Designing an antibody Fv against HypC

The target is hydrogenase isoenzymes formation protein HypC from Eubacteriales: MCLAVPAKIKSIDGNMAYADMFGIEKIVDIELIQNPHRDDYILVHAGFAIEKINMEYYDYLQQIFEQETYEEADTDEK

The starting Fv, with heavy (H:) and light (L:) chains each numbered sequentially, is: VH: EVKLVESGGGLVKPGGSLKLSCAASGFTISDYVMSWVRQTADKRLEWVASIIAPDLKYYSGSVKGRFTISRDIARNILYLQMSSLRSEDTAMYYCARLDQEDDNTLHWGQGTLVTVSS VL: DVVVTQTPLSLPVSLGDQASISCRSSEVYKNPEINRMQEWYLQKPGQSPKLLIYKVSDRHPGVPDRFSGSGSGTDFTLKISRVEAEDLGVYYCFDGRSLRLKFGGGTKLEIK

All structures and binding effects here come from computer modelling rather than measurement.

Problem: Step 1 makes the swap L:Y29F in CDR-L1. What does removing a hydroxyl do?

Solution: It is predicted to weaken binding greatly. L:Y29 rests against target D13, G14 and M16, but the phenylalanine variant cannot be placed reliably. The hydroxyl may matter, although no hydrogen bond from it is seen. The start remains the current lead.

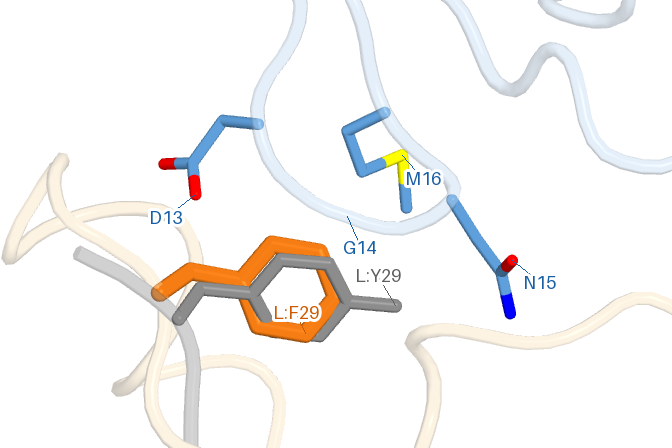
L:Y29F beside target D13, G14, N15 and M16, with the old side chain gray, the new one orange and the target blue. Throughout, dashed lines are the polar contacts of just the one model drawn; only those that persist from model to model count as bonds in the text.

Problem: Step 2 pairs swaps in CDR-H1 and CDR-L1, H:S30G/L:Y29H. How do they fare?

Solution: Predicted binding is essentially unchanged, so neither is kept. H:G30 preserves the backbone hydrogen bond to target H45, which needs no side chain. L:H29 leaves G14 but still touches D13 and M16, and hydrogen-bonds to N15 and the D13 backbone. A polar ring seems an acceptable substitute here.

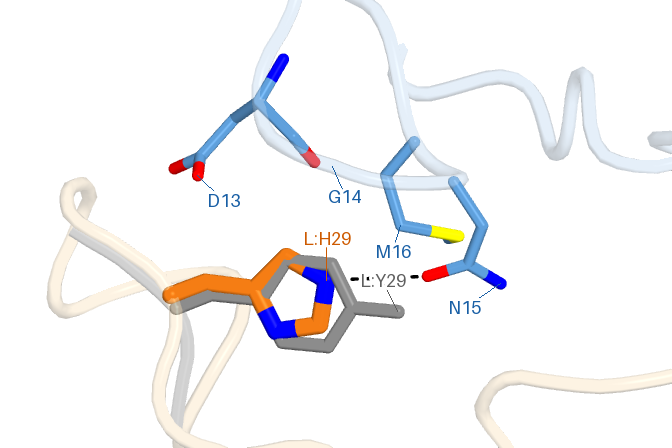
L:Y29H beside target D13, G14, N15 and M16.

Problem: Step 3 tries L:Y29T. What happens with a hydroxyl but no ring?

Solution: The calculation strongly disfavors it, and no dependable pose emerges. Threonine is probably too short to cover target D13, G14 and M16 as tyrosine does.

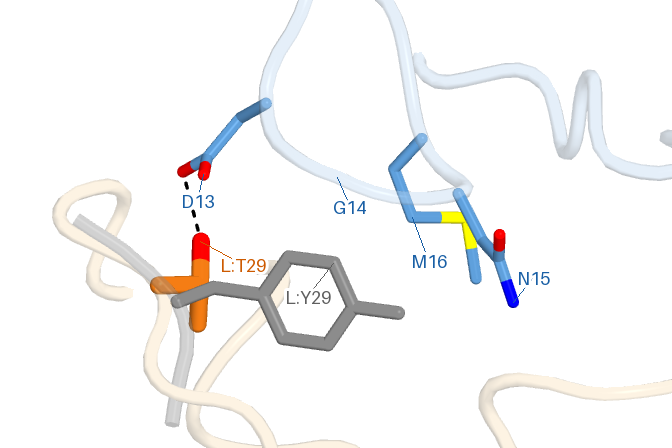
L:Y29T near target D13, G14, N15 and M16.

Problem: Step 4 introduces H:Q100Y in CDR-H3. How does an aromatic ring compare with an amide?

Solution: Predicted binding is improved, and this becomes the current lead. Glutamine touches target A46, while tyrosine extends across G47 too. These small loop residues leave backbone accessible, which plausibly suits a flat ring.

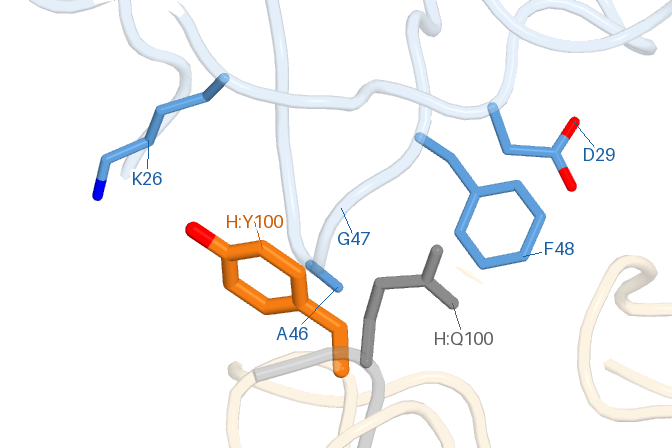
H:Q100Y with target D29, A46, G47 and F48.

Problem: Step 5 combines H:Y32S in CDR-H1 with L:Y29F. What follows from replacing both tyrosines?

Solution: Predicted binding is sharply reduced. H:Y32 only grazes target H45 and A46, whereas L:Y29 spans D13 through M16. The variant's placement is uncertain, and because L:Y29F alone is so costly, H:Y32S cannot be judged separately.

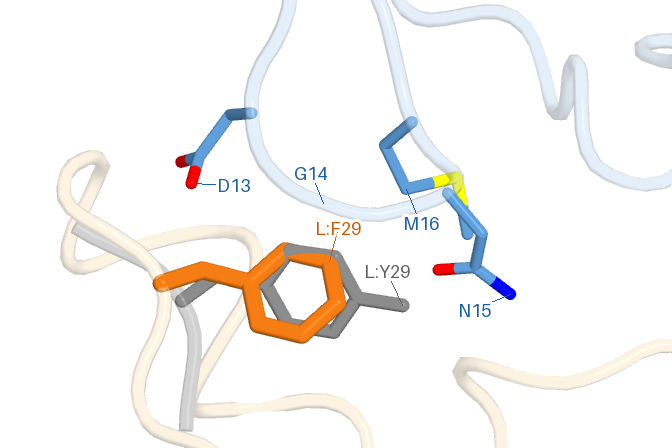
L:Y29F alongside target D13, G14, N15 and M16.

Problem: Step 6 removes a CDR-L3 side chain with L:S98G. What is the effect?

Solution: The swap is predicted to strengthen binding and joins the current lead. Serine's hydrogen bond to target E31 gives way to a backbone hydrogen bond to D29. Glycine's small size and flexibility may let the loop settle closer. Elsewhere, H:A53 gains contact with target C2, and H:I52 leaves I50.

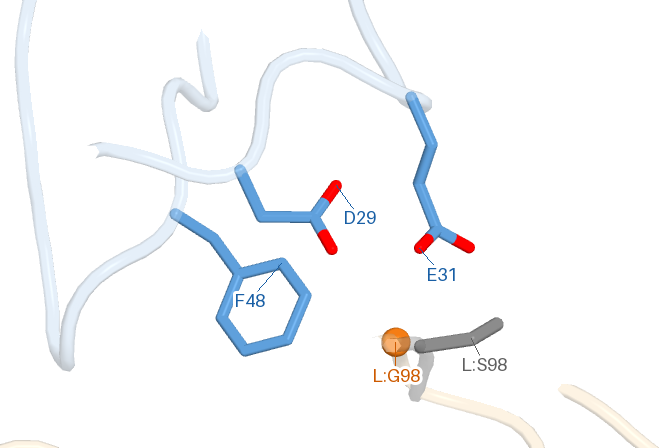
L:S98G with target D29, E31 and F48.

Problem: Step 7 alters both CDR3 loops with H:Y100L/L:R97S. How does the calculation respond?

Solution: It disfavors the pair heavily. In the current lead, H:Y100 covers target A46 and G47, and L:R97 lies against M16. Both swaps remove bulk, but with no trustworthy pose, the contacts cannot show which matters.

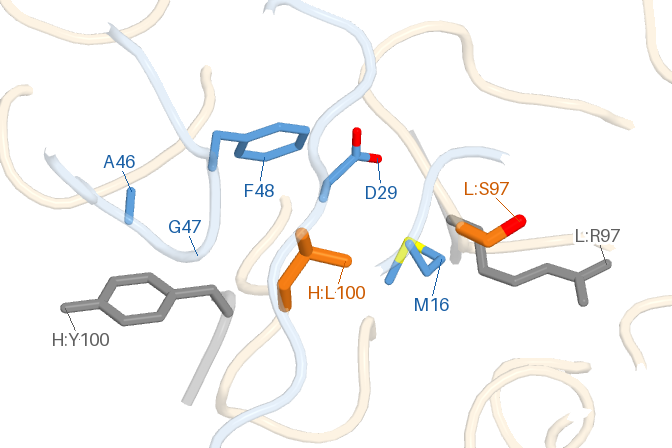
H:Y100L/L:R97S near target M16, A46, G47 and F48.

Problem: Step 8 enlarges residues in CDR-H1 and CDR-L1 through H:V33I/L:Y29W. What does extra bulk do?

Solution: A large loss of binding is predicted, without a reliable structure. H:V33 already meets target F48, and L:Y29 already covers D13 through M16. Either enlargement might crowd its site.

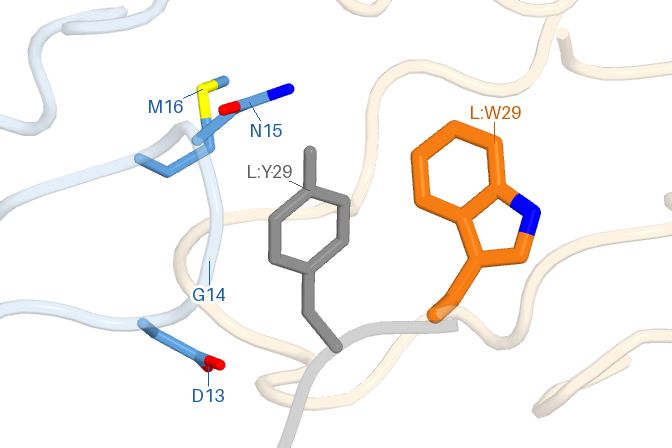
L:Y29W laid onto the earlier design's pose, beside target D13, G14, N15 and M16.

Problem: Step 9 places H:A53Y in CDR-H2. What comes of trading a methyl group for a ring?

Solution: Predicted binding stays about level, and the swap is not kept. Alanine touches target C2 and H45; tyrosine retains H45 and exchanges C2 for L3 and I50. There seems to be room here, but little reward for filling it.

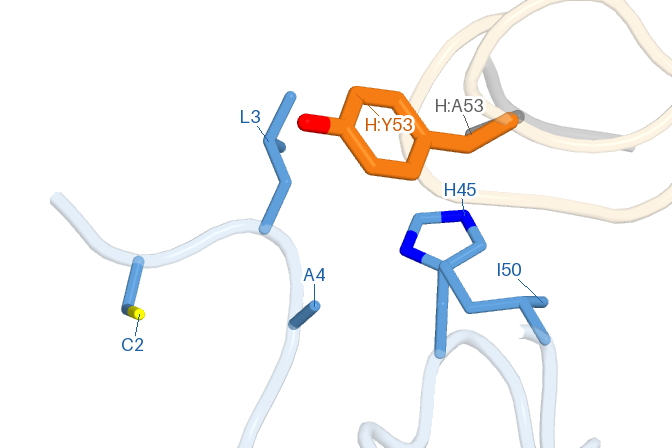
H:A53Y among target C2, L3, H45 and I50.

Problem: Step 10 makes L:K30E/L:I34L within CDR-L1. How does a charge reversal fare alongside a reshaped hydrophobic residue?

Solution: Predicted binding is reduced. L:E30 keeps the backbone hydrogen bond to target D13 but replaces lysine's packing with a nearby like charge. L:L34 adds target Y18 to its contacts with D13, M16 and I27, while L:E33 loses I27. Repulsion is a plausible cause, though neither swap is tested alone.

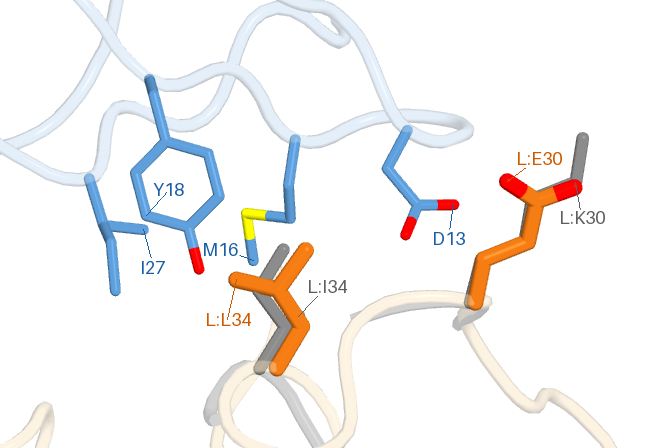
L:K30E/L:I34L with target D13, M16, Y18 and I27.

Problem: Step 11 adds a ring in CDR-H2 and removes one in CDR-H3, with H:L56F/H:Y100L. What is the balance?

Solution: The pair is predicted to weaken binding. H:F56 presses against target L32, which leucine only brushes. H:L100 touches target G47 and F48 and trades packing on A46 for a hydrogen bond between backbones, while H:L98 loses F48. The new contacts apparently fail to compensate, but the cost cannot be assigned to one swap.

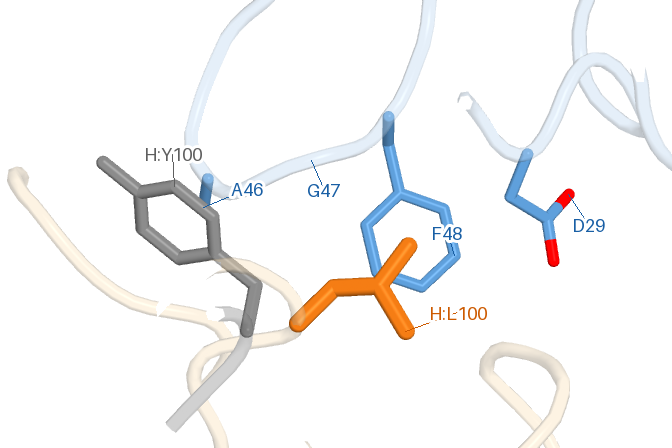
H:Y100L beside target A46, G47 and F48.

Problem: Step 12 removes two hydroxyls with H:Y100F/L:Y29F. How do the bare rings do?

Solution: They are strongly disfavored by the calculation. H:F100 holds target A46 and G47 and adds I27. L:F29 keeps D13 and M16 but loses G14 and N15, and H:A53 leaves C2. Given step 1, L:Y29F could account for the drop, so the value of the H:Y100 hydroxyl remains open.

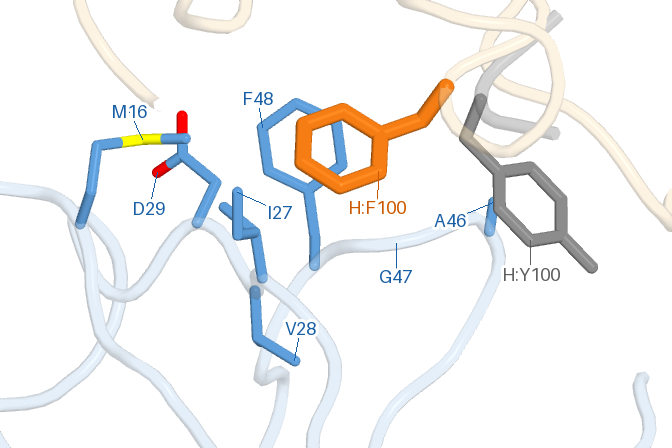
H:Y100F with target I27, A46, G47 and F48.

Problem: Step 13 tries L:G98K. What does a positive side chain do on this acidic part of the target?

Solution: Predicted binding falls steeply. The backbone hydrogen bond to target D29 disappears, and lysine merely skims N15, D29, E31 and F48, although H:L56 gains I50. Together with step 6, this suggests that a close backbone approach matters more here than complementary charge.

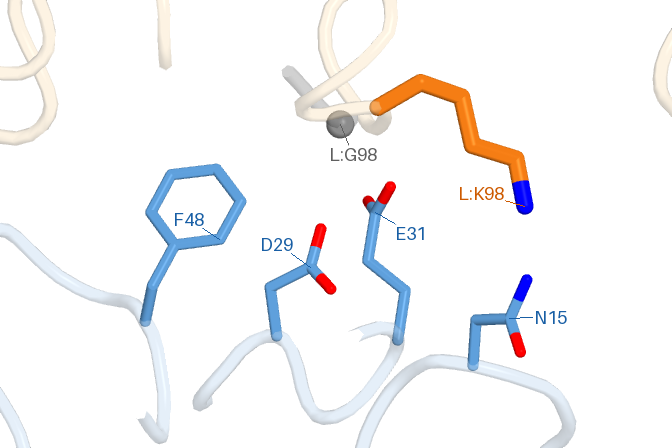
L:G98K near target N15, D29, E31 and F48.

Problem: Step 14 combines L:N31E in CDR-L1 with L:L99I in CDR-L3. What is the result?

Solution: The calculation favors the pair, which enters the current lead. L:E31 keeps its backbone hydrogen bond to target D13 and its packing on Y18. It loses the hydrogen bond to Y18 and now packs on D13 despite their like charges. L:I99 retains leucine's backbone hydrogen bond to target E31 and its packing on E31, L32 and F48, while L:R97 leaves M16. These contacts do not clearly explain the gain, and neither swap can be credited alone.

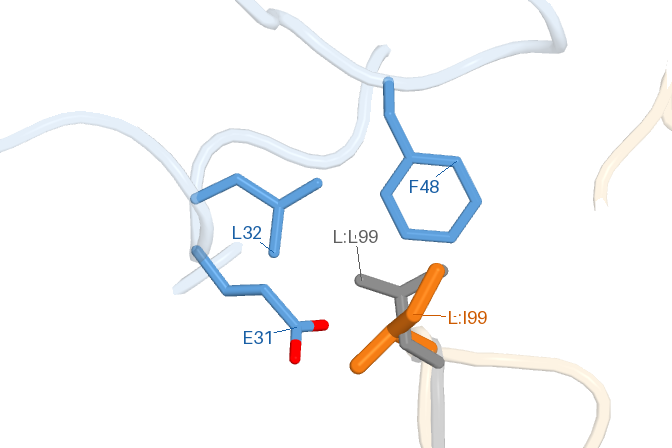
L:L99I against target E31, L32 and F48.

Problem: Step 15 applies H:A53Y to the updated lead. How does it behave in this setting?

Solution: Predicted binding is about the same, so alanine stays. Tyrosine keeps target H45 and exchanges C2 for I50, apparently an even trade.

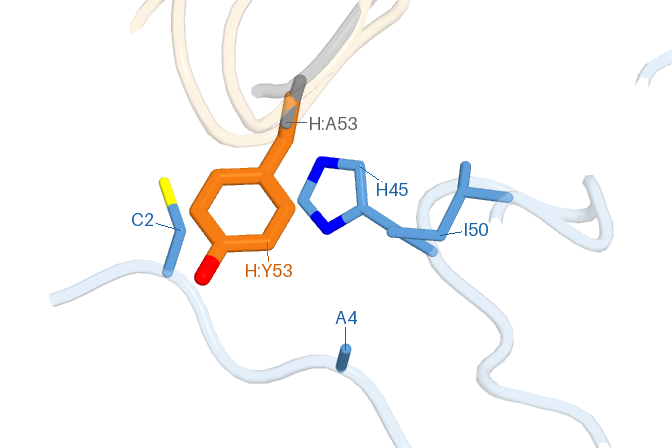
H:A53Y beside target C2, H45 and I50.

Problem: Step 16 makes H:P54V in CDR-H2. What does relaxing proline's backbone constraint do?

Solution: The calculation is largely indifferent, and the swap is set aside. Proline has no consistent target contact, and valine only grazes C2, while H:A53 gains I50. This position seems peripheral.

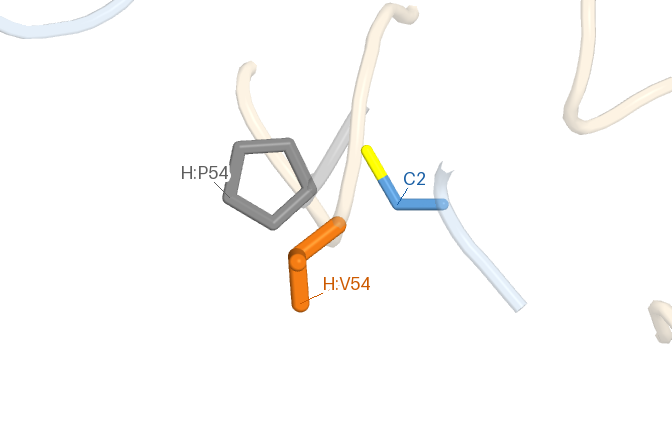
H:P54V near target C2.

Problem: Step 17 joins a CDR-H2 swap to one in CDR-L2, H:A53Y/L:V56A. What do they do together?

Solution: Predicted binding is effectively unchanged, and the current lead stands. H:Y53 keeps target H45 and again trades C2 for L3 and I50. Neither L:V56 nor L:A56 steadily touches the target. L:R97 regains M16, while L:Y29 loses G14 and N15 and L:M37 loses I27, shifts that apparently balance out.

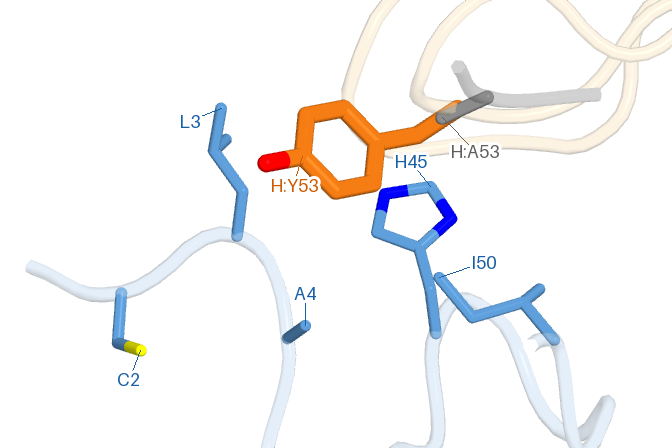
H:A53Y with target C2, L3, H45 and I50.

The best design is that of step 14, carrying H:Q100Y/L:N31E/L:S98G/L:L99I. Its predicted binding is greatly improved over the start, and its interface is confidently modelled: VH: EVKLVESGGGLVKPGGSLKLSCAASGFTISDYVMSWVRQTADKRLEWVASIIAPDLKYYSGSVKGRFTISRDIARNILYLQMSSLRSEDTAMYYCARLDYEDDNTLHWGQGTLVTVSS VL: DVVVTQTPLSLPVSLGDQASISCRSSEVYKEPEINRMQEWYLQKPGQSPKLLIYKVSDRHPGVPDRFSGSGSGTDFTLKISRVEAEDLGVYYCFDGRGIRLKFGGGTKLEIK

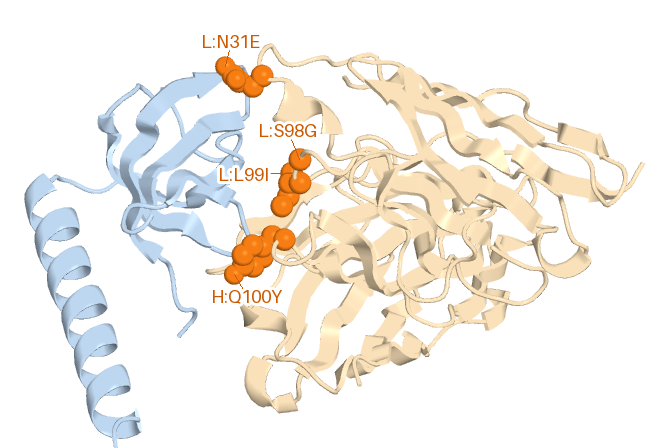
The final complex, with the target pale blue, the binder pale orange and the side chains that differ from the start as orange spheres.

Against HypC, the predictions favor a moderately sized polar ring at L:29 over target D13 through M16: tyrosine, or histidine as tested alongside H:S30G. They also favor tyrosine at H:100 over A46 and G47, and glycine at L:98, whose backbone bonds to D29. Hydrophobic H:V33, H:I52, H:L98 and L:I99 surround target F48, while L:I34 and L:M37 cover M16 and I27. Backbone hydrogen bonds run from L:K30 and L:E31 to target D13, from L:I99 to target E31, and from H:S30 to H45.

The calculations argue against phenylalanine or threonine at L:29 and lysine at L:98. L:Y29W, H:V33I, H:Y100L and L:K30E are disfavored only within pairs, so the case against each is less certain. Charge alone is a poor guide near D13, since L:N31E belongs to a favored pair, and the swaps tried at H:53 and H:54 bring no clear predicted benefit.